A helical minibinder against a Flavobacterium GreA/GreB domain

The surface covered by the binder ran across several strands of the target and the short helices and loops beside them, mixing hydrophobic side chains with charged ones. The target was a transcription elongation factor GreA/GreB C-terminal domain-containing protein from Flavobacterium, possibly just one domain of it. The binder had 88 residues in three helices, with the first making most of the contacts and the third assisting. Every structure and every verdict on binding here came from computation, not from experiment.

Target sequence: MNPIPTLTLNDYTILRDLIKNNTDARIAKEVNQLSSELNRAIIDKTDKPIAETIVQINSNVEVEDIKTGQKLKIKIVLPRESNVKEGKISVFAPLSVALIGFSKNDEVVWEMPAGVKNIKIVEVTN

Starting binder sequence: SPELDMTLFQLGVLFSMAYFQIKEVLERHAESPEAQRIAREHERELDRLVEEAERGGDLRDIVRRFFELMEEFDREVREEERRIREGQ

Co-folded model of the target and the binder:
Amino acid sequence: MNPIPTLTLNDYTILRDLIKNNTDARIAKEVNQLSSELNRAIIDKTDKPIAETIVQINSNVEVEDIKTGQKLKIKIVLPRESNVKEGKISVFAPLSVALIGFSKNDEVVWEMPAGVKNIKIVEVTN
Amino acid sequence: SPELDMTLFQLGVLFSMAYFQIKEVLERHAESPEAQRIAREHERELDRLVEEAERGGDLRDIVRRFFELMEEFDREVREEERRIREGQ
């Protein structure tokens, strides 16, 4: 499905703490999906900043629907900071889970009730 | 207003985000009847907007009403959260 994500140690730690402290049963599926992605992720423990190129907490990300070429800008934020009008989406949201750990030009699959959507990451700003 | 010239892709993503945000409020405030009412009423309104979009309704009008709905949702949830905090 999606390629193997790469995370900084800092983001990995923050996301694991959020998962550990989450008691929200209604989003358990999404939390488990994020945990599954973290389990398979490559963790970059170096002091060098791949962080400048990967989607992470607080990234501004532009995505493109590969089929239509249509684009959207979003910001990945902590759960309490989410705001649809401002384009800020929770790290637990399915789209965030699909994007975290990937870079500009990566293509990822986002699963929707109506089917899968193939999207391309066209820009990441950290 | 150029922000109302939204594509179906953009609106579909925003609908998905809105449903997830409502879901988080329902769980976060499971013990607040007023928060439950706010979230469920806005979810019903969102359902209507999604149905109109699926039927090929006026996209600019749907986008405007969507953002109005979500702004009102955010305001009402914040007010209820303040009431809960102050009642403790």

Each candidate was made from the working design, the best one so far, and was compared with it.

1. Mutating lysine 23 to arginine, in the binder's first helix, gave a candidate that ranked lower. The lysine had formed a salt bridge with target Glu30, hydrogen-bonded to the backbone of Arg26 and lain against Arg26 and Ile27. Arginine kept the charge, yet the complex could no longer be modelled with confidence. Its broader, flat head may have suited that arrangement less well than a compact amine.

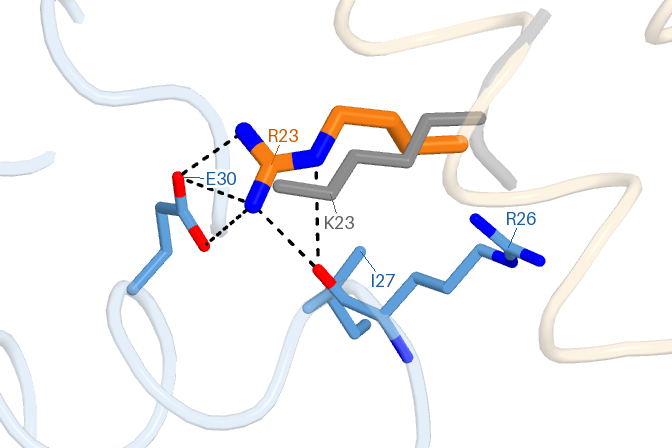
Lysine 23 to arginine near target Arg26, Ile27 and Glu30, with the old side chain gray, the new one orange and target residues blue. Throughout, dashed lines are the polar contacts of just the one model drawn; some don't hold up in repeat predictions, and the text doesn't count them.

2. Glutamine 21 to arginine in the first helix, together with aspartate 74 to isoleucine in the third, was predicted to bind worse. Gln21 had hydrogen-bonded to the backbone of target Val84, and Asp74 had grazed target Asn83. The binder now sat differently, with Arg21 just reaching target Gln70 and Ile74 making no lasting contact. Either mutation could have caused the shift.

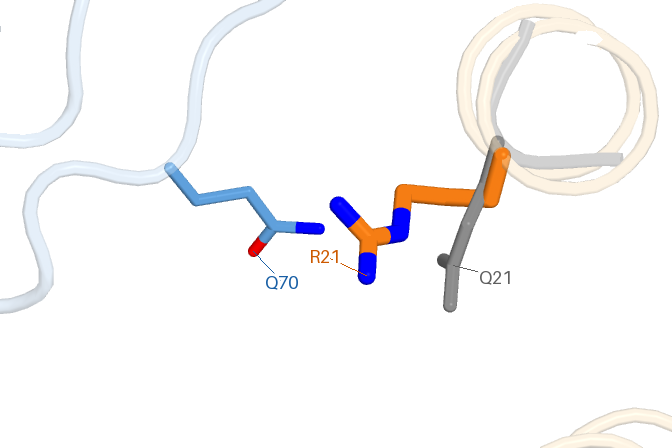
Glutamine 21 to arginine near target Gln70, with the old binder laid onto the new pose.

3. With glutamine 10 changed to phenylalanine, the candidate ranked far lower. This first-helix glutamine had hydrogen-bonded to the backbone of Lys71, on a target strand, while resting on Leu72. A phenyl ring cannot make that bond, and its loss, perhaps with the added bulk, may explain why no reliable pose emerged.

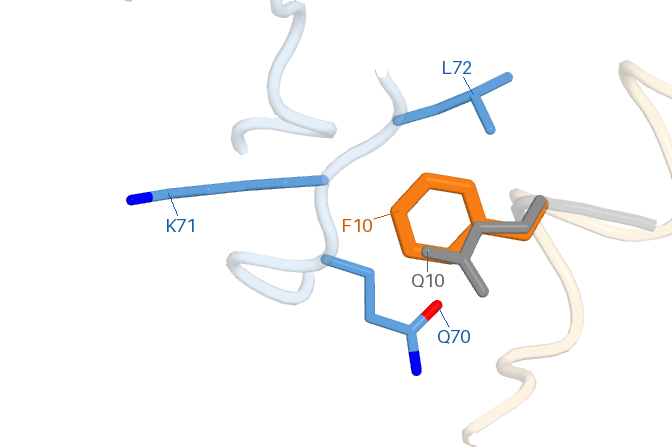
Glutamine 10 to phenylalanine by target Gln70, Lys71 and Leu72, with the variant laid onto the earlier pose.

4. Arginine 40 to methionine, in the second helix, ranked higher. The arginine had sat close to target Arg26, placing positive charge against positive charge. Methionine made no steady contact with the target, so the gain probably came from relieving that repulsion. This candidate became the working design.

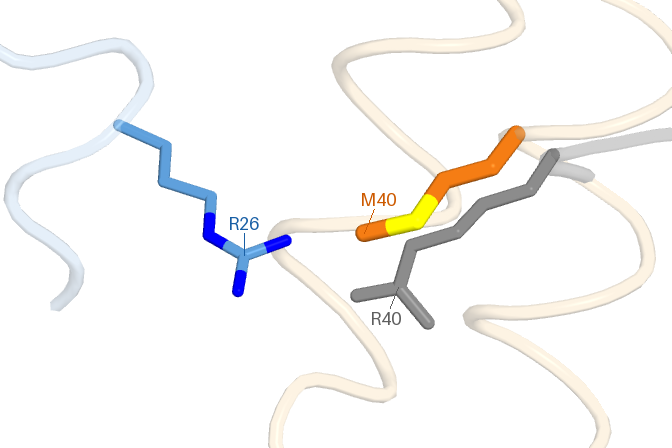
Arginine 40 to methionine, shown with target Arg26.

5. Alanine 18 to tyrosine and lysine 23 to serine, both in the first helix, were together predicted to bind far worse. Ala18 had only brushed target Val84, whereas Lys23 had held the salt bridge to Glu30 and the hydrogen bond to the Arg26 backbone. The candidate had no dependable pose. Serine is short and uncharged, and tyrosine may have crowded the interface, but the two effects could not be separated.

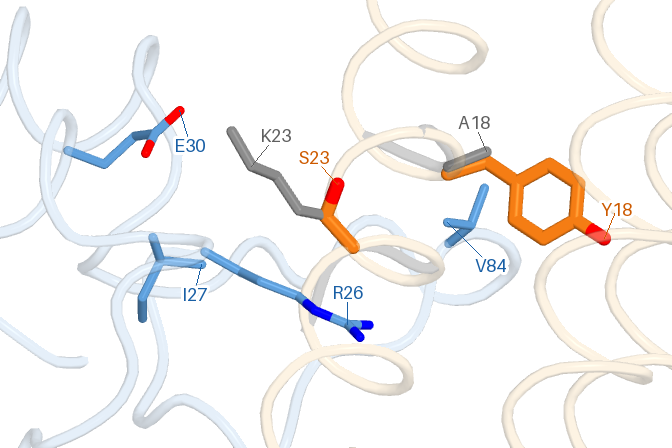
Lysine 23 to serine and alanine 18 to tyrosine with target Arg26, Ile27, Glu30 and Val84, the variant laid onto the earlier pose.

6. Changing phenylalanine 67 to leucine, in the third helix, lowered the ranking. The ring had packed against target Lys85, which leucine scarcely reached. A lysine's long hydrocarbon stem offers a useful packing surface, and the smaller side chain apparently covered too little of it.

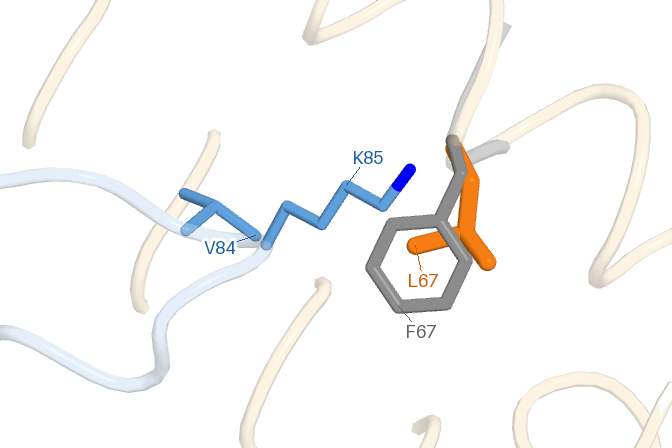
Phenylalanine 67 to leucine beside target Val84 and Lys85.

7. The candidate combining leucine 14 to valine with glutamine 21 to valine ranked far lower. In the working design, Leu14 had packed on target Val84, while Gln21 lightly touched Ser82, Asn83 and Val84. No trustworthy pose was found afterwards. Valine is shorter than either residue and less comfortable in a helix, so lost reach or a less stable first helix could have been responsible, at either position.

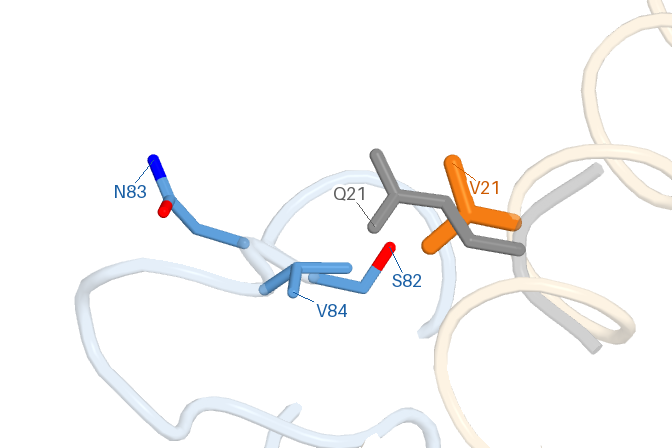
Glutamine 21 to valine near target Ser82, Asn83 and Val84.

8. Phenylalanine 9 to tryptophan, near the start of the first helix, was predicted to bind far better. Phenylalanine had packed on target Val63, Asp65, Gln70, Lys71, Lys117 and Ile119, with a backbone hydrogen bond to Gln70. Tryptophan kept the packing on Asp65, Gln70 and Lys71, gave up the rest and added Leu72. Its wider ring may have fitted this partly polar strand surface more snugly, although the contacts alone did not explain so large a gain. Trp9 joined Met40 in the working design.

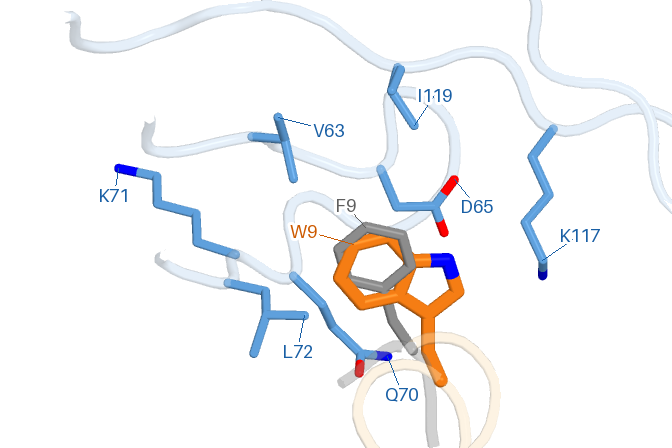
Phenylalanine 9 to tryptophan among target Val63, Asp65, Gln70, Lys71, Leu72, Lys117 and Ile119.

9. Pairing alanine 18 to threonine with glutamate 24 to tryptophan sent the ranking far down. Thr18 grazed target Val84 much as alanine had. Trp24 packed on target Ile27, Pro79 and Phe92, but the glutamate's hydrogen bond to Ser90 was gone. Elsewhere, binder Glu27 gained a hydrogen bond to the target Arg26 backbone, while binder Arg28 and Phe66 lost their packing on Arg80 and Val84. The bulky ring may have disturbed the fit, though threonine could also have contributed.

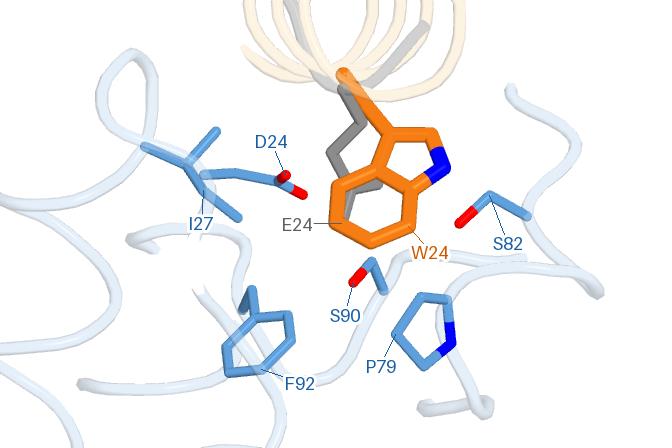
Glutamate 24 to tryptophan among target Asp24, Ile27, Pro79, Ser82, Ser90 and Phe92.

10. Glutamine 10 to tyrosine was predicted to bind far worse. As with phenylalanine, the model could not place the binder reliably. Tyrosine's hydroxyl can donate a hydrogen bond, but from the far end of a rigid ring. Both results suggested that the target's Lys71 backbone and Leu72 were better served by a slender, flexible amide.

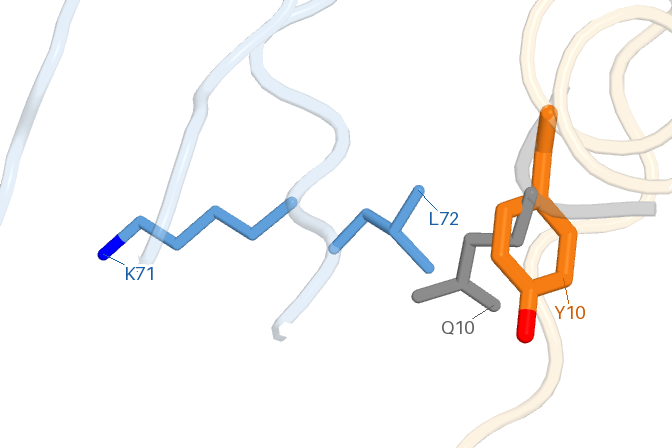
Glutamine 10 to tyrosine beside target Lys71 and Leu72.

11. Leucine 26 to methionine, late in the first helix, left the ranking about the same. Both side chains packed on target Arg26, as might be expected of similarly sized hydrophobic residues. Binder Glu27 picked up a hydrogen bond to that arginine's backbone without evident benefit, and the working design kept leucine.

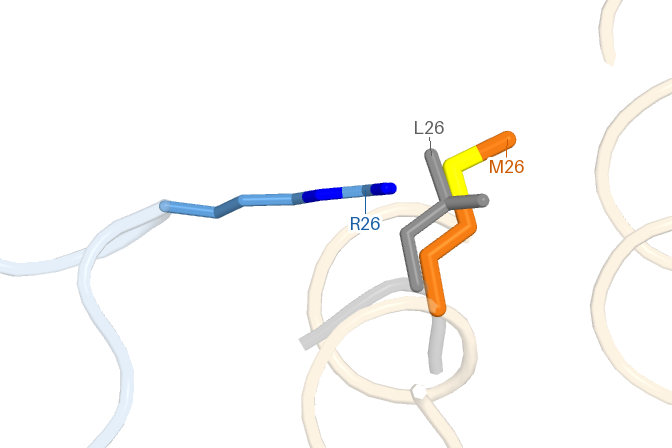
Leucine 26 to methionine against target Arg26.

12. A candidate with leucine 26 to glutamine and glutamate 27 to alanine ranked higher. Gln26 only skimmed target Arg26, where leucine had packed. Binder Glu27 had lain against target Asp24 and Arg26, its negative charge close to the aspartate's; alanine removed that charge and packed on target Asp24 and Ile27. Binder Glu24 also gained packing on Pro79. Less repulsion was a plausible cause, though this pair alone could not establish it. Both mutations were carried forward.

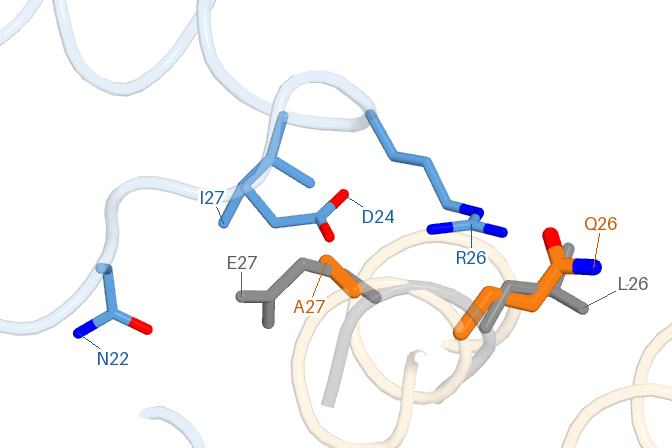
Glutamate 27 to alanine and leucine 26 to glutamine near target Asn22, Asp24, Arg26 and Ile27.

13. Methionine 17 to leucine in the first helix, with arginine 85 to glutamate in the third, made little difference to predicted binding. Met17 had packed on target Ile74, Gly87 and Ile89; leucine kept Ile89 and reached Leu95 instead. Glu85 removed a like-charge approach to target Arg80 but hardly touched it. Binder Gln21 gained a hydrogen bond to the Ser82 backbone and packing on Val84, while binder Glu71 lost its packing on target Lys85. Gains and losses may have cancelled, and neither mutation was kept.

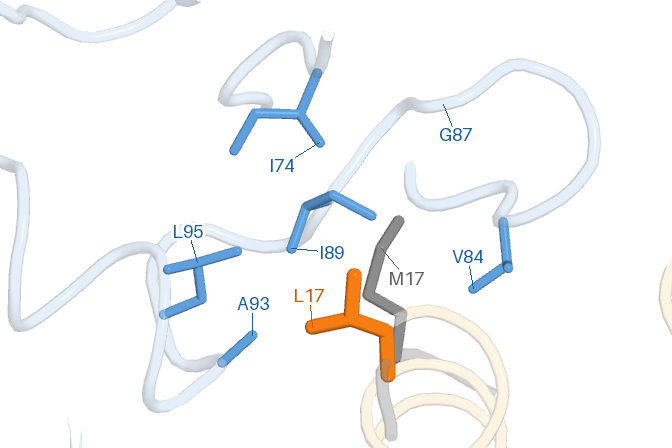
Methionine 17 to leucine among target Ile74, Val84, Gly87, Ile89, Ala93 and Leu95.

14. Reverting glutamine 26 to leucine gave an essentially unchanged ranking. Either residue made only glancing contact with target Arg26. Because this candidate still carried Ala27, it pointed to that alanine as the source of the gain in candidate 12, probably by ending the repulsion with target Asp24. Gln26 stayed in the working design.

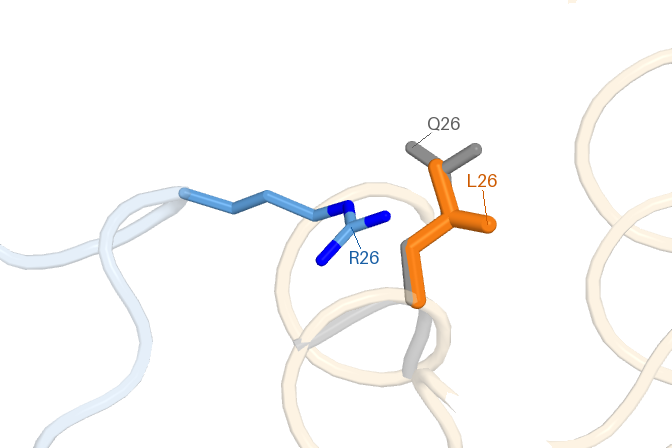
Glutamine 26 to leucine next to target Arg26.

15. Glycine 12 to leucine, in the first helix, was predicted to bind about as well as the working design. Despite its size, leucine only brushed target Met112, as glycine had. Binder Gln21 gained packing on Val84, but the new side chain seemed to find little to bury itself against and was not adopted.

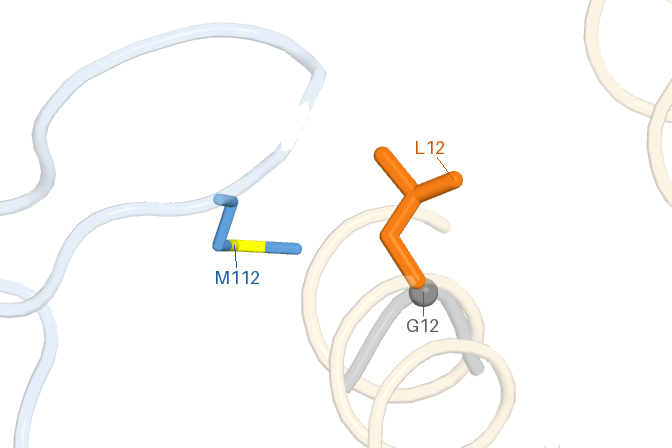
Glycine 12 to leucine near target Met112.

16. The ranking hardly moved with glutamate 3 to glutamine, and glutamate was retained. This residue, in the binder's N-terminal loop, was at the limit of contact with target Lys85 in both forms. Any attraction between the opposite charges was presumably too weak to be missed.

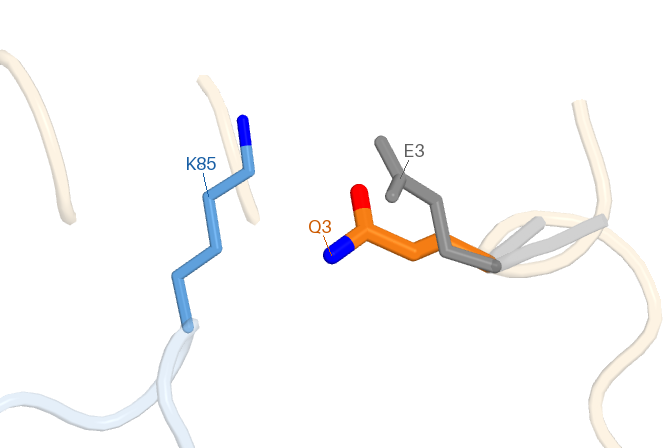
Glutamate 3 to glutamine near target Lys85.

17. Replacing phenylalanine 20 with arginine produced a candidate predicted to bind far worse. From the middle of the first helix, the ring had nestled among target Ile27, Glu30, Phe92, Ala93 and Pro94. With arginine, the binder's placement became uncertain. Even with Glu30 nearby, this largely hydrophobic pocket seemed a poor home for a charged group that is costly to strip of water.

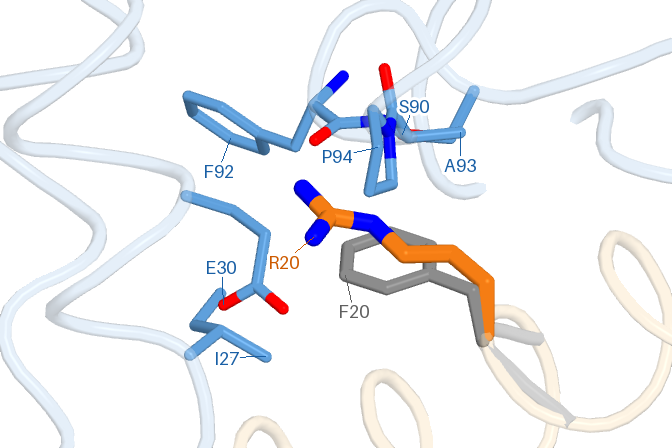
Phenylalanine 20 to arginine among target Ile27, Glu30, Ser90, Phe92, Ala93 and Pro94, with the variant laid onto the earlier pose.

18. Serine 16 to isoleucine, also in the first helix, ranked level with the working design. Serine had lightly touched target Trp110, Met112 and Pro113, and isoleucine packed properly on Trp110 and Met112. Binder Gln21 gained packing on Val84, while Met17 lost it on Gly87. The extra hydrophobic contact brought no net predicted gain, so serine remained.

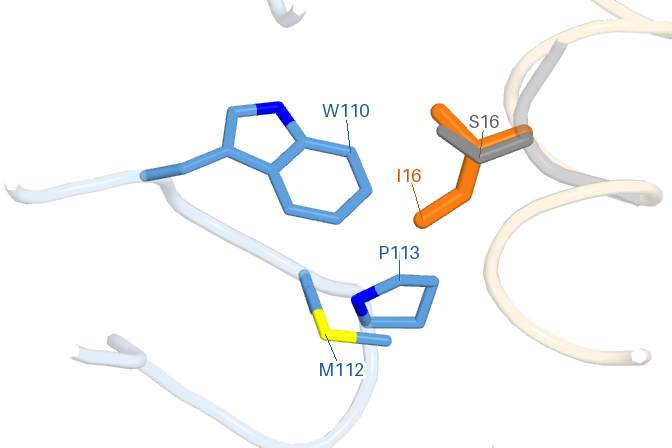
Serine 16 to isoleucine beside target Trp110, Met112 and Pro113.

19. Glutamine 26 to phenylalanine left predicted binding much as it was. Where glutamine had grazed target Arg26, Phe26 packed on it and made a hydrogen bond involving the backbone. Binder Phe20 gained packing on Ser90, but Lys23 lost its packing on Arg26, so one contact may simply have replaced another. The mutation was not kept.

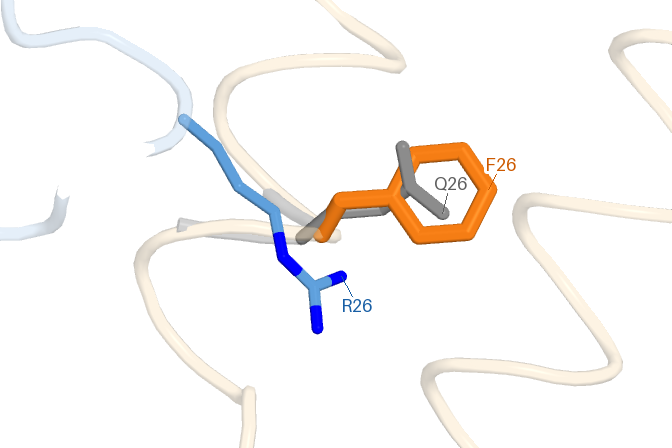
Glutamine 26 to phenylalanine against target Arg26.

The best design overall was candidate 12, which ranked far higher than the start and had a confidently predicted interface. It carried phenylalanine 9 to tryptophan, leucine 26 to glutamine, glutamate 27 to alanine and arginine 40 to methionine.

Final binder sequence: SPELDMTLWQLGVLFSMAYFQIKEVQARHAESPEAQRIAMEHERELDRLVEEAERGGDLRDIVRRFFELMEEFDREVREEERRIREGQ

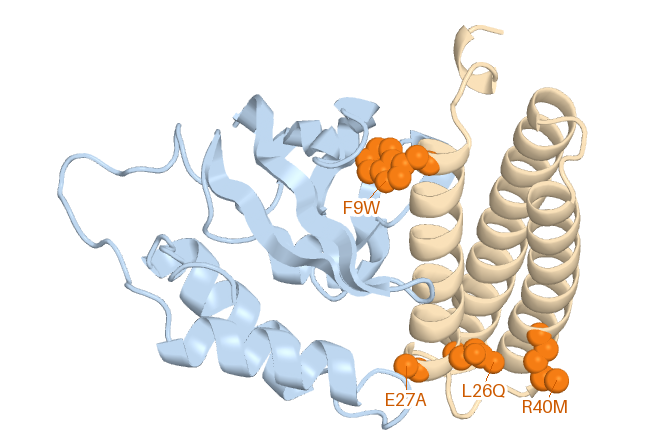
The whole final complex, with the target pale blue, the binder pale orange and the side chains that differ from the start as orange spheres.

The predictions favored a first helix anchored by aromatic rings: tryptophan at binder position 9, against target Asp65, Gln70, Lys71 and Leu72, and phenylalanine at 20, in the pocket around Ile27, Phe92 and Pro94. They also favored keeping glutamine at 10 for the target's Lys71 backbone, lysine at 23 for Glu30, and phenylalanine at 67 against Lys85. Binder Val13, Leu14, Met17 and Phe66 supplied further hydrophobic packing, Glu24 bonded to target Ser90 and Glu71 paired with target Lys85, though none of these was tested alone.

Near the target loop bearing Asp24 and Arg26, the predictions preferred neutral side chains, with alanine at binder position 27 and methionine at 40 in place of like charges. Positions 3, 12, 16 and 26 tolerated the mutations tried and offered no predicted gain. The changes to avoid, by the same predictions, were an aromatic ring at 10, arginine at 20 or 23 and a smaller leucine at 67, with tryptophan at 24 also suspect.